# Antibody substitutions against a Fasciola saposin B-type domain

A surface that mixes charged and nonpolar side chains poses a double problem: a binder must cover the nonpolar patches without leaving nearby charges unpartnered. Here such a surface, largely helical, belonged to a saposin B-type domain-containing protein from Fasciola, and the binder was an antibody Fv. None of the antibodies was made or assayed; all structures and binding effects were computed.

Target sequence: MNVQFTVVFLLFVFQQPDADVSPCEVCTMALDQLKKLLQIDAVKTEVEVLMKGVCAAFGPVKGLCEALVVKGIDIVFDLIQKQQPQDICAKIRLC

Starting Fv: VH: EVQLQQSGAELVKPGASVKLSCTASGFDIDEYTIHWVKQRPEQGLEWIGRILPLINIIKYDPKFQGKATITADTSSNSAYLQLSSLTSEDTAVYYCSRHKRKRGLDYWGQGTLVTVSA VL: DIQMTQSPSSLSASLGGKVTITCKASQDISNQLAWYQHKPGKGPRLLIHYASKLHPGIPSRFSGSGSGRDYSFSISNLEPEDIATYYCLQFDYSVTFGGGTKLEIK

Modelled complex:
Amino acid sequence: MNVQFTVVFLLFVFQQPDADVSPCEVCTMALDQLKKLLQIDAVKTEVEVLMKGVCAAFGPVKGLCEALVVKGIDIVFDLIQKQQPQDICAKIRLC
Amino acid sequence: EVQLQQSGAELVKPGASVKLSCTASGFDIDEYTIHWVKQRPEQGLEWIGRILPLINIIKYDPKFQGKATITADTSSNSAYLQLSSLTSEDTAVYYCSRHKRKRGLDYWGQGTLVTVSA
Amino acid sequence: DIQMTQSPSSLSASLGGKVTITCKASQDISNQLAWYQHKPGKGPRLLIHYASKLHPGIPSRFSGSGSGRDYSFSISNLEPEDIATYYCLQFDYSVTFGGGTKLEIK
């Protein structure tokens, strides 16, 4: 699914009366889409690449930062996949 | 079975453009990243760039910026490499490959020979 | 960008022997390295991924090892079909190949 198509689709879906859509519903819908995308091999690859890119700001310890991403990112992916969107959204206080 | 079938050899004139195709079977290209790789005669392998068709993210090696254009068409399950302003330096075999996370480039096309000759 | 320095550039060995090829990365690549066999007229063939893991269908006489910046690849019990060029490849933000090692069997 194209990023532009996904953005347009989400905007179309959320053109509802603004008083009827709670932050919790928005959060759970967004996380549900994220969980579907994270089943895709290439999406996980790009997320990992982006996270390693953040490591550029760490100067001399850039390599250590990148190693931690490589070792830890699968744990994060797995935690996201194993939890329900509502549970995650509750932890960040949107539900 | 996973396969990448590339288009046939090309004989082209300097200054022209050429578009090479790479068609996947046994998998959906919008679930993987597709890479393009160049090999000049008697030379090693050079990475050209990659595309993630699902969200149309494309990255090039700086050497190929402006020379190469990578596209994909998910409805035909195909990726494409266009080379512009051809010179003798573009005479090479061009490969497409599938990127499997943590494994690297696990399946490759058979290669397409491009010969640039006056 | 990550550079891969592969050694040696060419190699000659006897049937049944053992050869070792090395790759050194310009920074820690955390075992995100693969080894490929390339024969003229064919696409490259994945042999070893994640530095040391044998790809399905590849004979166990191929092996890989290493960590951090320093990686090695070995072929034991050399056979005539092993005549090829071998490449290491890292697959981080971009893809970088080593310079290749041309193997001949005398």

The prefixes H: and L: mark the heavy and light chains, each numbered sequentially, and unprefixed residues belong to the target. Each step was compared with the parent sequence, the best design up to that point.

## The helical face

Step 1 changed H:tyrosine 32 to phenylalanine and L:glutamine 27 to lysine. The tyrosine had rested against Asp41, and the glutamine had grazed Lys62 and Glu66. Predicted affinity was similar to the parent's, and neither substitution was kept. H:Phe32 still met Asp41, suggesting that the hydroxyl was dispensable, while L:Lys27 lay near the like charge of Lys62.

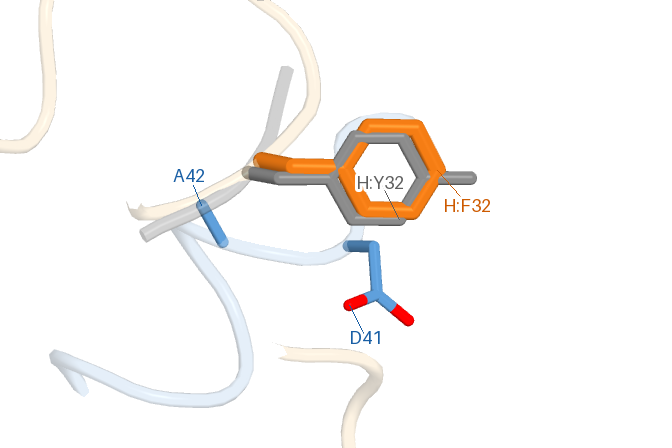
H:tyrosine 32 to phenylalanine beside Asp41 and Ala42, with the old side chain gray, the new one orange and target residues blue, as in all close-ups. These views use one predicted model apiece and draw its polar contacts as dashes; a bond that most other predictions lack is treated as absent in the text.

Step 2 changed H:histidine 99 to phenylalanine and L:serine 30 to leucine. The histidine had brushed Asp41 and Thr45, and the serine had touched Val70. The predicted consequence was enhanced binding, and this variant became the parent. H:Phe99 packed against Thr45, and L:Leu30 spanned Glu66, Ala67 and Val70. Both probably buried more nonpolar surface, although their contributions could not be separated.

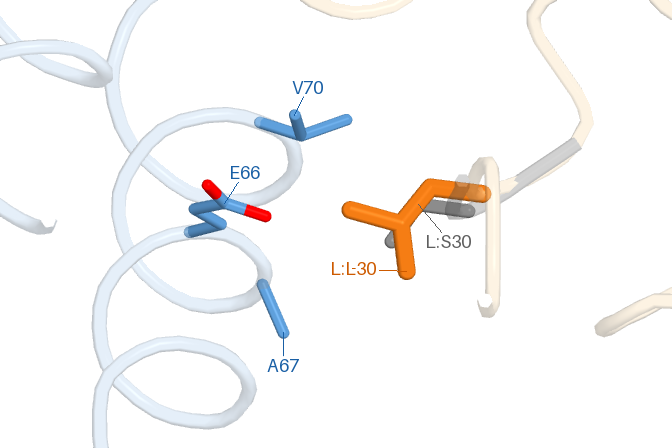
L:serine 30 to leucine, with Glu66, Ala67 and Val70.

Step 3 altered those same contacts, changing H:phenylalanine 99 to glycine and L:leucine 30 to valine. Together they greatly impaired modelled binding and were discarded. The glycine left Thr45, and the valine met Ala67, Val70 and Lys71 but not Glu66. Salt bridges from H:Arg50 to Glu46 and from H:Lys100 to Asp41 also vanished, so shrinking these side chains may have unsettled the wider interface.

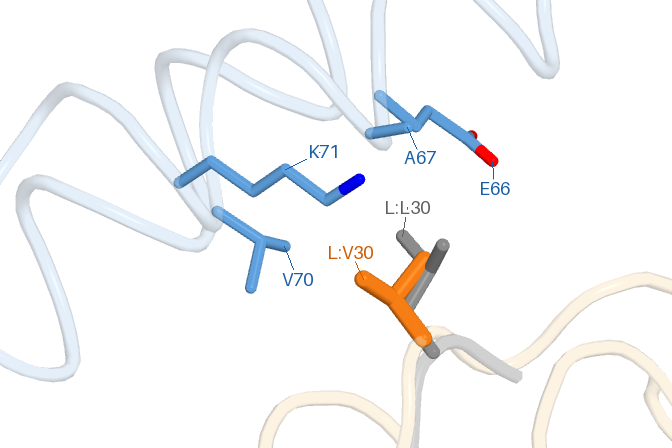
L:leucine 30 to valine, with Glu66, Ala67, Val70 and Lys71.

Step 4 changed H:arginine 101 to glutamine and L:tyrosine 93 to phenylalanine. The arginine had formed salt bridges with Glu48 and Asp74, hydrogen-bonded through its backbone to Asp41, and lain against Phe77 and the like-charged Lys44; the tyrosine had touched Lys52. Predictions suggested that the variant might well bind less tightly, and it was dropped. L:Phe93 kept its contact, but H:Gln101 offered both carboxylates only neutral hydrogen bonds, and H:Lys102 switched from Asp74 to Glu48. The lost charge was the likelier cause.

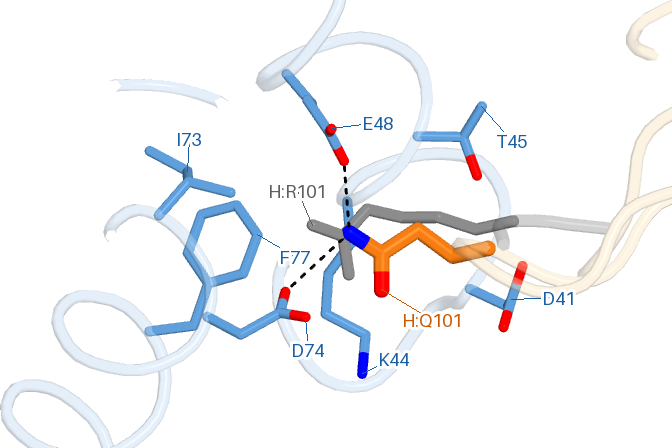
H:arginine 101 to glutamine, with Asp41, Lys44, Glu48, Asp74 and Phe77.

## The Ile40 loop and its surroundings

Step 5 changed H:aspartate 30 to lysine, where the aspartate had only grazed Ile40. Computed binding strength seemed level with the parent's, which was retained. The lysine was equally peripheral, so charge apparently mattered little here.

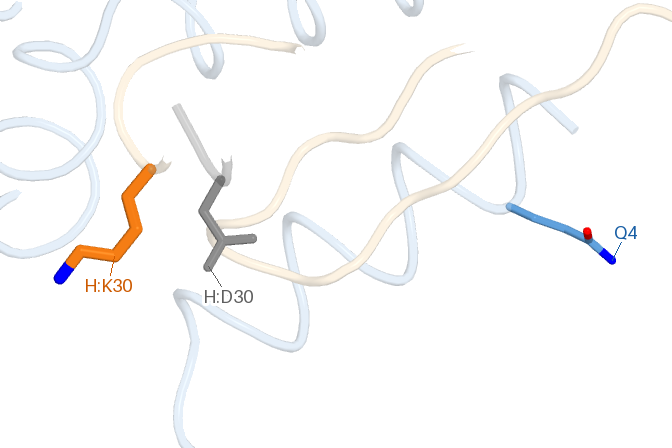
H:aspartate 30 to lysine, with Gln4.

Step 6 changed the same lightly engaged residue, H:aspartate 30, to tyrosine. Predicted affinity was higher, and the substitution was carried forward. The tyrosine made no persistent target contact. H:Glu31 settled against Ile40, H:Ile57 against Glu46 and H:Arg101 against Asp41, while backbone hydrogen bonds to Asp41 and Ala42 were lost. Any benefit was presumably indirect.

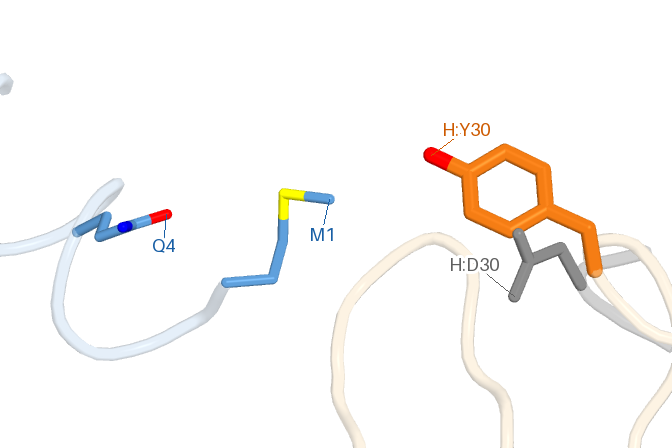
H:aspartate 30 to tyrosine, with Met1 and Gln4.

Step 7 changed H:isoleucine 55 to phenylalanine, at a position skimming Leu37 and Val43. No net effect on binding was predicted, and the isoleucine stayed. The ring skimmed the same residues, apparently finding no further surface to cover.

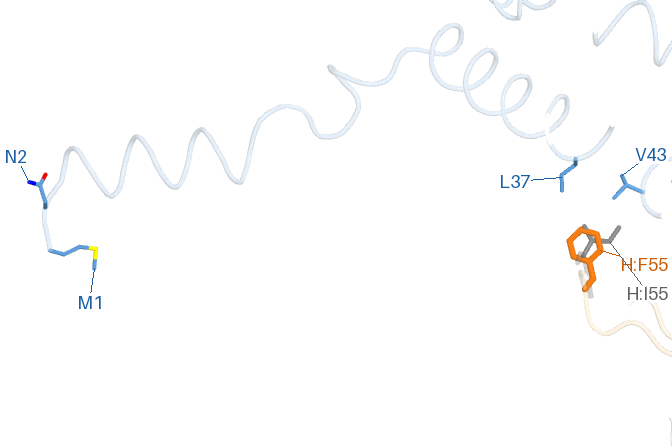
H:isoleucine 55 to phenylalanine, with Leu37 and Val43.

Step 8 changed H:threonine 33 to valine; the threonine had lightly touched Ala42 and Glu46. Once introduced, the substitution impaired modelled binding and was rejected. Valine packed against Ala42, but H:Ile57 left Glu46. Because valine resembles threonine in shape, the hydroxyl may have suited this partly polar spot.

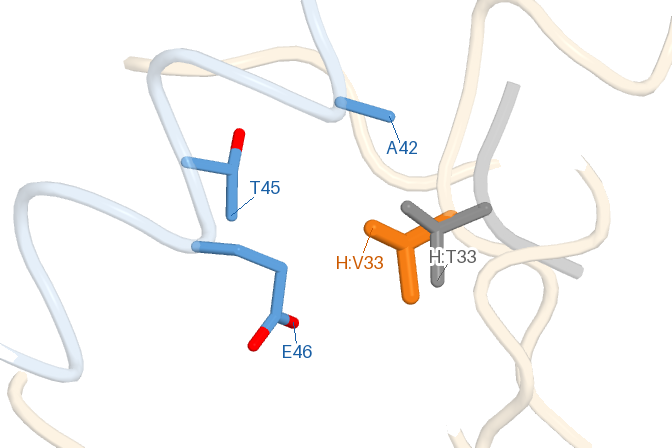
H:threonine 33 to valine, with Ala42, Thr45 and Glu46.

Step 9 changed H:isoleucine 55 to leucine and H:asparagine 56 to glycine. The former had skimmed Leu37 and Val43, the latter Met1. By prediction, the variant might well bind as tightly as the parent, which stood. H:Leu55 packed against Val43 and formed a backbone hydrogen bond with Val3, and the glycine brushed Asn2. Bonding to a possibly mobile chain end may have been worth little.

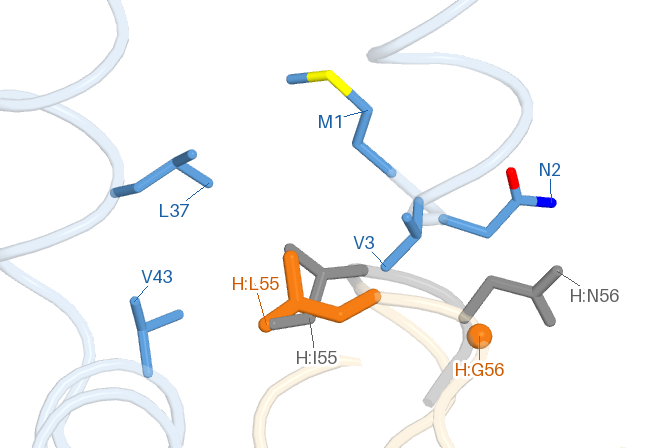
H:isoleucine 55 to leucine and H:asparagine 56 to glycine, with Met1, Asn2, Val3, Leu37 and Val43.

## The light chain around Lys52

Step 10 changed H:tyrosine 30 to histidine and L:aspartate 92 to glutamate. The tyrosine had lacked a stable contact; the aspartate had held Lys52 by a salt bridge and a backbone hydrogen bond, close to the like-charged Glu66. Computed binding seemed weaker, and the pair was dropped. L:Glu92 preserved these interactions and added packing against Lys52, while H:His30 grazed Ile40. The heavy-chain rearrangement of step 6 was reversed, but a similar reversal had been harmless in step 7, so the cause remained unclear.

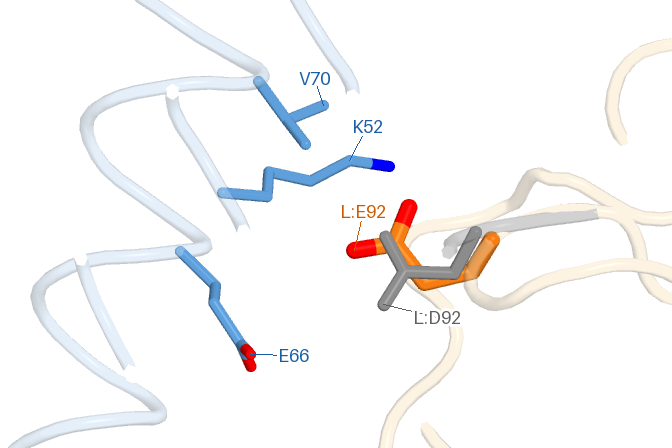
L:aspartate 92 to glutamate, with Lys52, Glu66 and Val70.

Step 11 changed H:glutamate 31 to asparagine and L:glutamine 32 to lysine. The glutamate had lain against Ile40, and the glutamine had hydrogen-bonded to Lys52. Predicted affinity was lower, leaving the parent in place. H:Asn31 still met Ile40. L:Lys32 reached Glu48 and Val70 but sat near Lys52, which lost its hydrogen bond to the L:Asp92 backbone. Repulsion between the lysines may have outweighed the new salt bridge to Glu48.

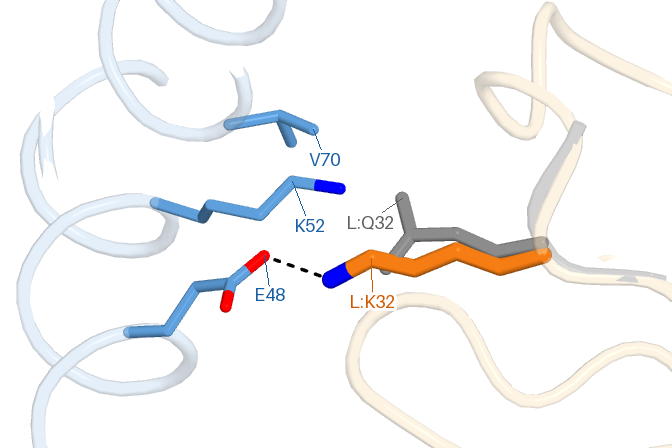
L:glutamine 32 to lysine, with Glu48, Lys52 and Val70.

Step 12 changed L:tyrosine 50 to glycine and L:tyrosine 93 to isoleucine. The first ring had brushed Val70, and the second had covered Lys52 and Gly53. Enhanced binding was predicted, and both substitutions entered the parent sequence. The glycine made no lasting contact, and the isoleucine touched only Lys52. Reduced crowding was conceivable, but the contacts did not explain the gain.

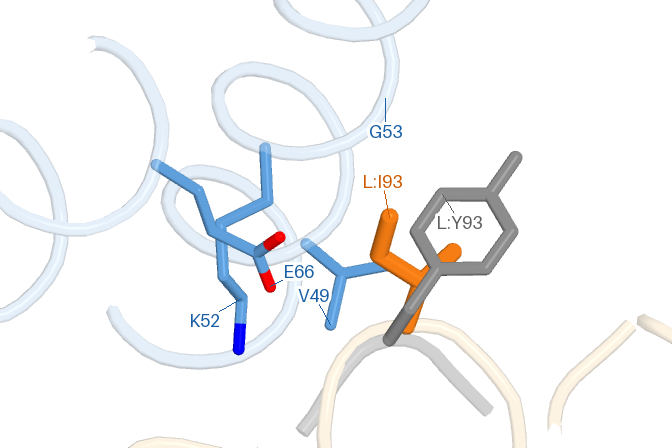
L:tyrosine 93 to isoleucine, with Val49, Lys52, Gly53 and Glu66.

## Leu37, Glu46 and the flanking contacts

Step 13 changed H:leucine 54 to isoleucine, where the leucine had packed against Leu37 and Ile40. The substitution had no appreciable effect on modelled binding and was not kept. Isoleucine met both residues, suggesting that this nonpolar patch accepted either branching pattern.

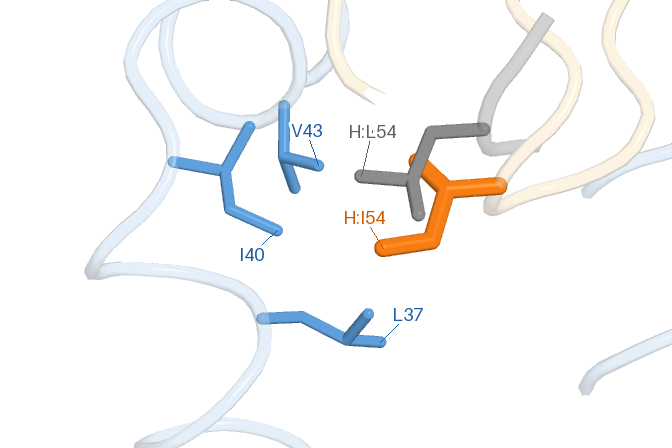
H:leucine 54 to isoleucine, with Leu37, Ile40 and Val43.

Step 14 changed H:threonine 33 to aspartate and L:leucine 30 to phenylalanine. The threonine had bordered Ala42 and Glu46, and the leucine had covered Glu66, Ala67 and Val70. Predictions indicated that the variant might well bind less tightly, and it was set aside. L:Phe30 kept the leucine's partners, whereas H:Asp33 placed a negative charge beside Glu46, and heavy-chain packing against Leu37, Val43 and Thr45 was lost. Repulsion was plausible and, together with step 8, suggested a need for a neutral polar residue.

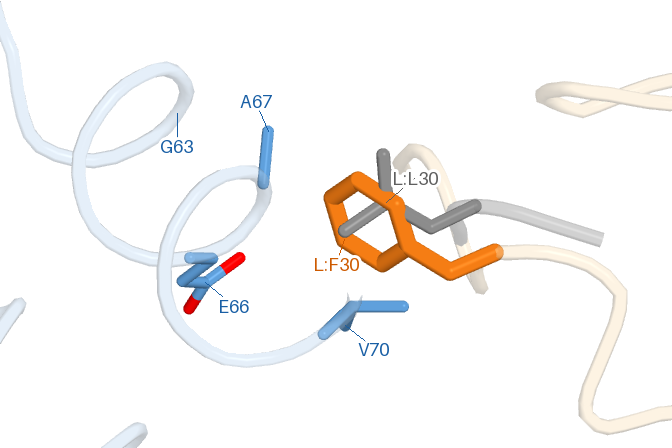
L:leucine 30 to phenylalanine, with Gly63, Glu66, Ala67 and Val70.

Step 15 changed H:arginine 50 to glycine and L:isoleucine 93 to leucine. The arginine had formed a salt bridge with Glu46, and the isoleucine had touched Lys52. Computed binding strength seemed lower, so neither was retained. L:Leu93 stayed on Lys52, but the glycine offered Glu46 nothing, and packing against Leu37 and Val43 diminished. A new salt bridge from H:Lys100 to Asp41 apparently did not compensate.

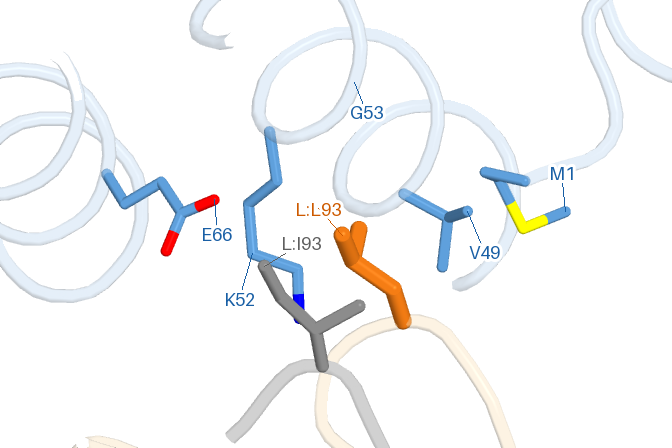
L:isoleucine 93 to leucine, with Val49, Lys52, Gly53 and Glu66.

Step 16 changed H:arginine 50 to glutamine and H:arginine 101 to alanine. The first had paired with Glu46; the second had bridged Glu48 and Asp74 while lying along Asp41, Lys44 and Thr45. Predicted affinity was far lower, and the variant was discarded. H:Gln50 hydrogen-bonded to Glu46, H:Ala101 only brushed Asp41 and Thr45, and H:Lys102 lost Asp74. Although H:Lys59 picked up Glu46, the acidic face had probably lost too much countercharge.

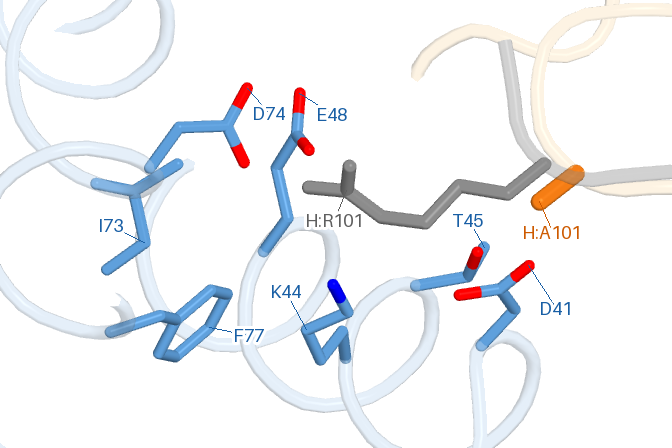
H:arginine 101 to alanine, with Asp41, Lys44, Thr45, Glu48 and Asp74.

Step 17 changed H:isoleucine 57 to valine, where the isoleucine had leaned on Glu46. No net effect on binding was predicted, and the parent stood. The shorter valine scarcely reached Glu46, implying that this packing contributed little.

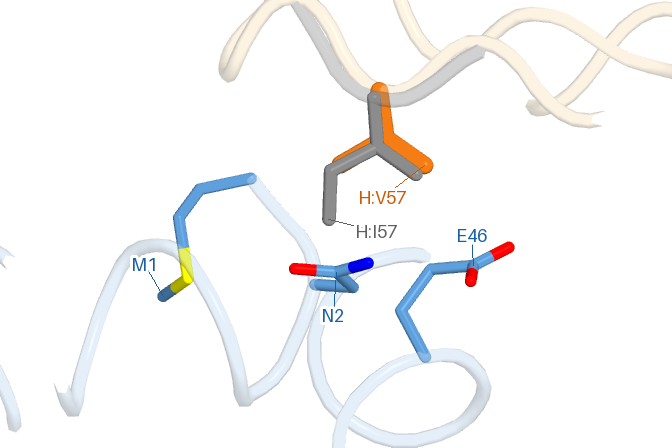
H:isoleucine 57 to valine, with Met1, Asn2 and Glu46.

## The interface as a whole

The best design was that of step 12, carrying H:Tyr30, H:Phe99, L:Leu30, L:Gly50 and L:Ile93. It was predicted to bind far better than the starting Fv, with a confidently modelled interface.

Final Fv: VH: EVQLQQSGAELVKPGASVKLSCTASGFDIYEYTIHWVKQRPEQGLEWIGRILPLINIIKYDPKFQGKATITADTSSNSAYLQLSSLTSEDTAVYYCSRFKRKRGLDYWGQGTLVTVSA VL: DIQMTQSPSSLSASLGGKVTITCKASQDILNQLAWYQHKPGKGPRLLIHGASKLHPGIPSRFSGSGSGRDYSFSISNLEPEDIATYYCLQFDISVTFGGGTKLEIK

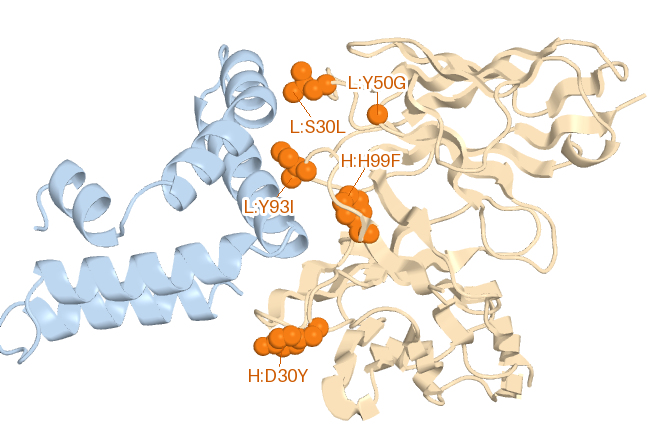
The final complex, with the target pale blue, the binder pale orange and side chains that differ from the start as orange spheres.

The predictions favored positive charge opposite the target's carboxylates: H:Arg50 at Glu46, H:Arg101 at Glu48 and Asp74, and H:Lys102 at Asp74. Every variant lacking either arginine fared worse, although each carried a second substitution. Lys52 was served by an acidic L:Asp92 and a neutral, hydrogen-bonding L:Gln32.

Around these charges, the models favored substantial nonpolar side chains: H:Phe99 on Thr45, L:Leu30 on Ala67 and Val70, and aliphatic residues at H:52 and H:54 on Leu37, Ile40, Ala42 and Val43. They also preferred threonine at H:33 and, for reasons the contacts left open, tyrosine at H:30 and the pairing of L:Gly50 with L:Ile93. Positions H:55 and H:57 tolerated the substitutions tried. The predictions argued against shrinking H:99 and L:30 together, removing the arginines, or placing an acid beside Glu46 or a lysine beside Lys52.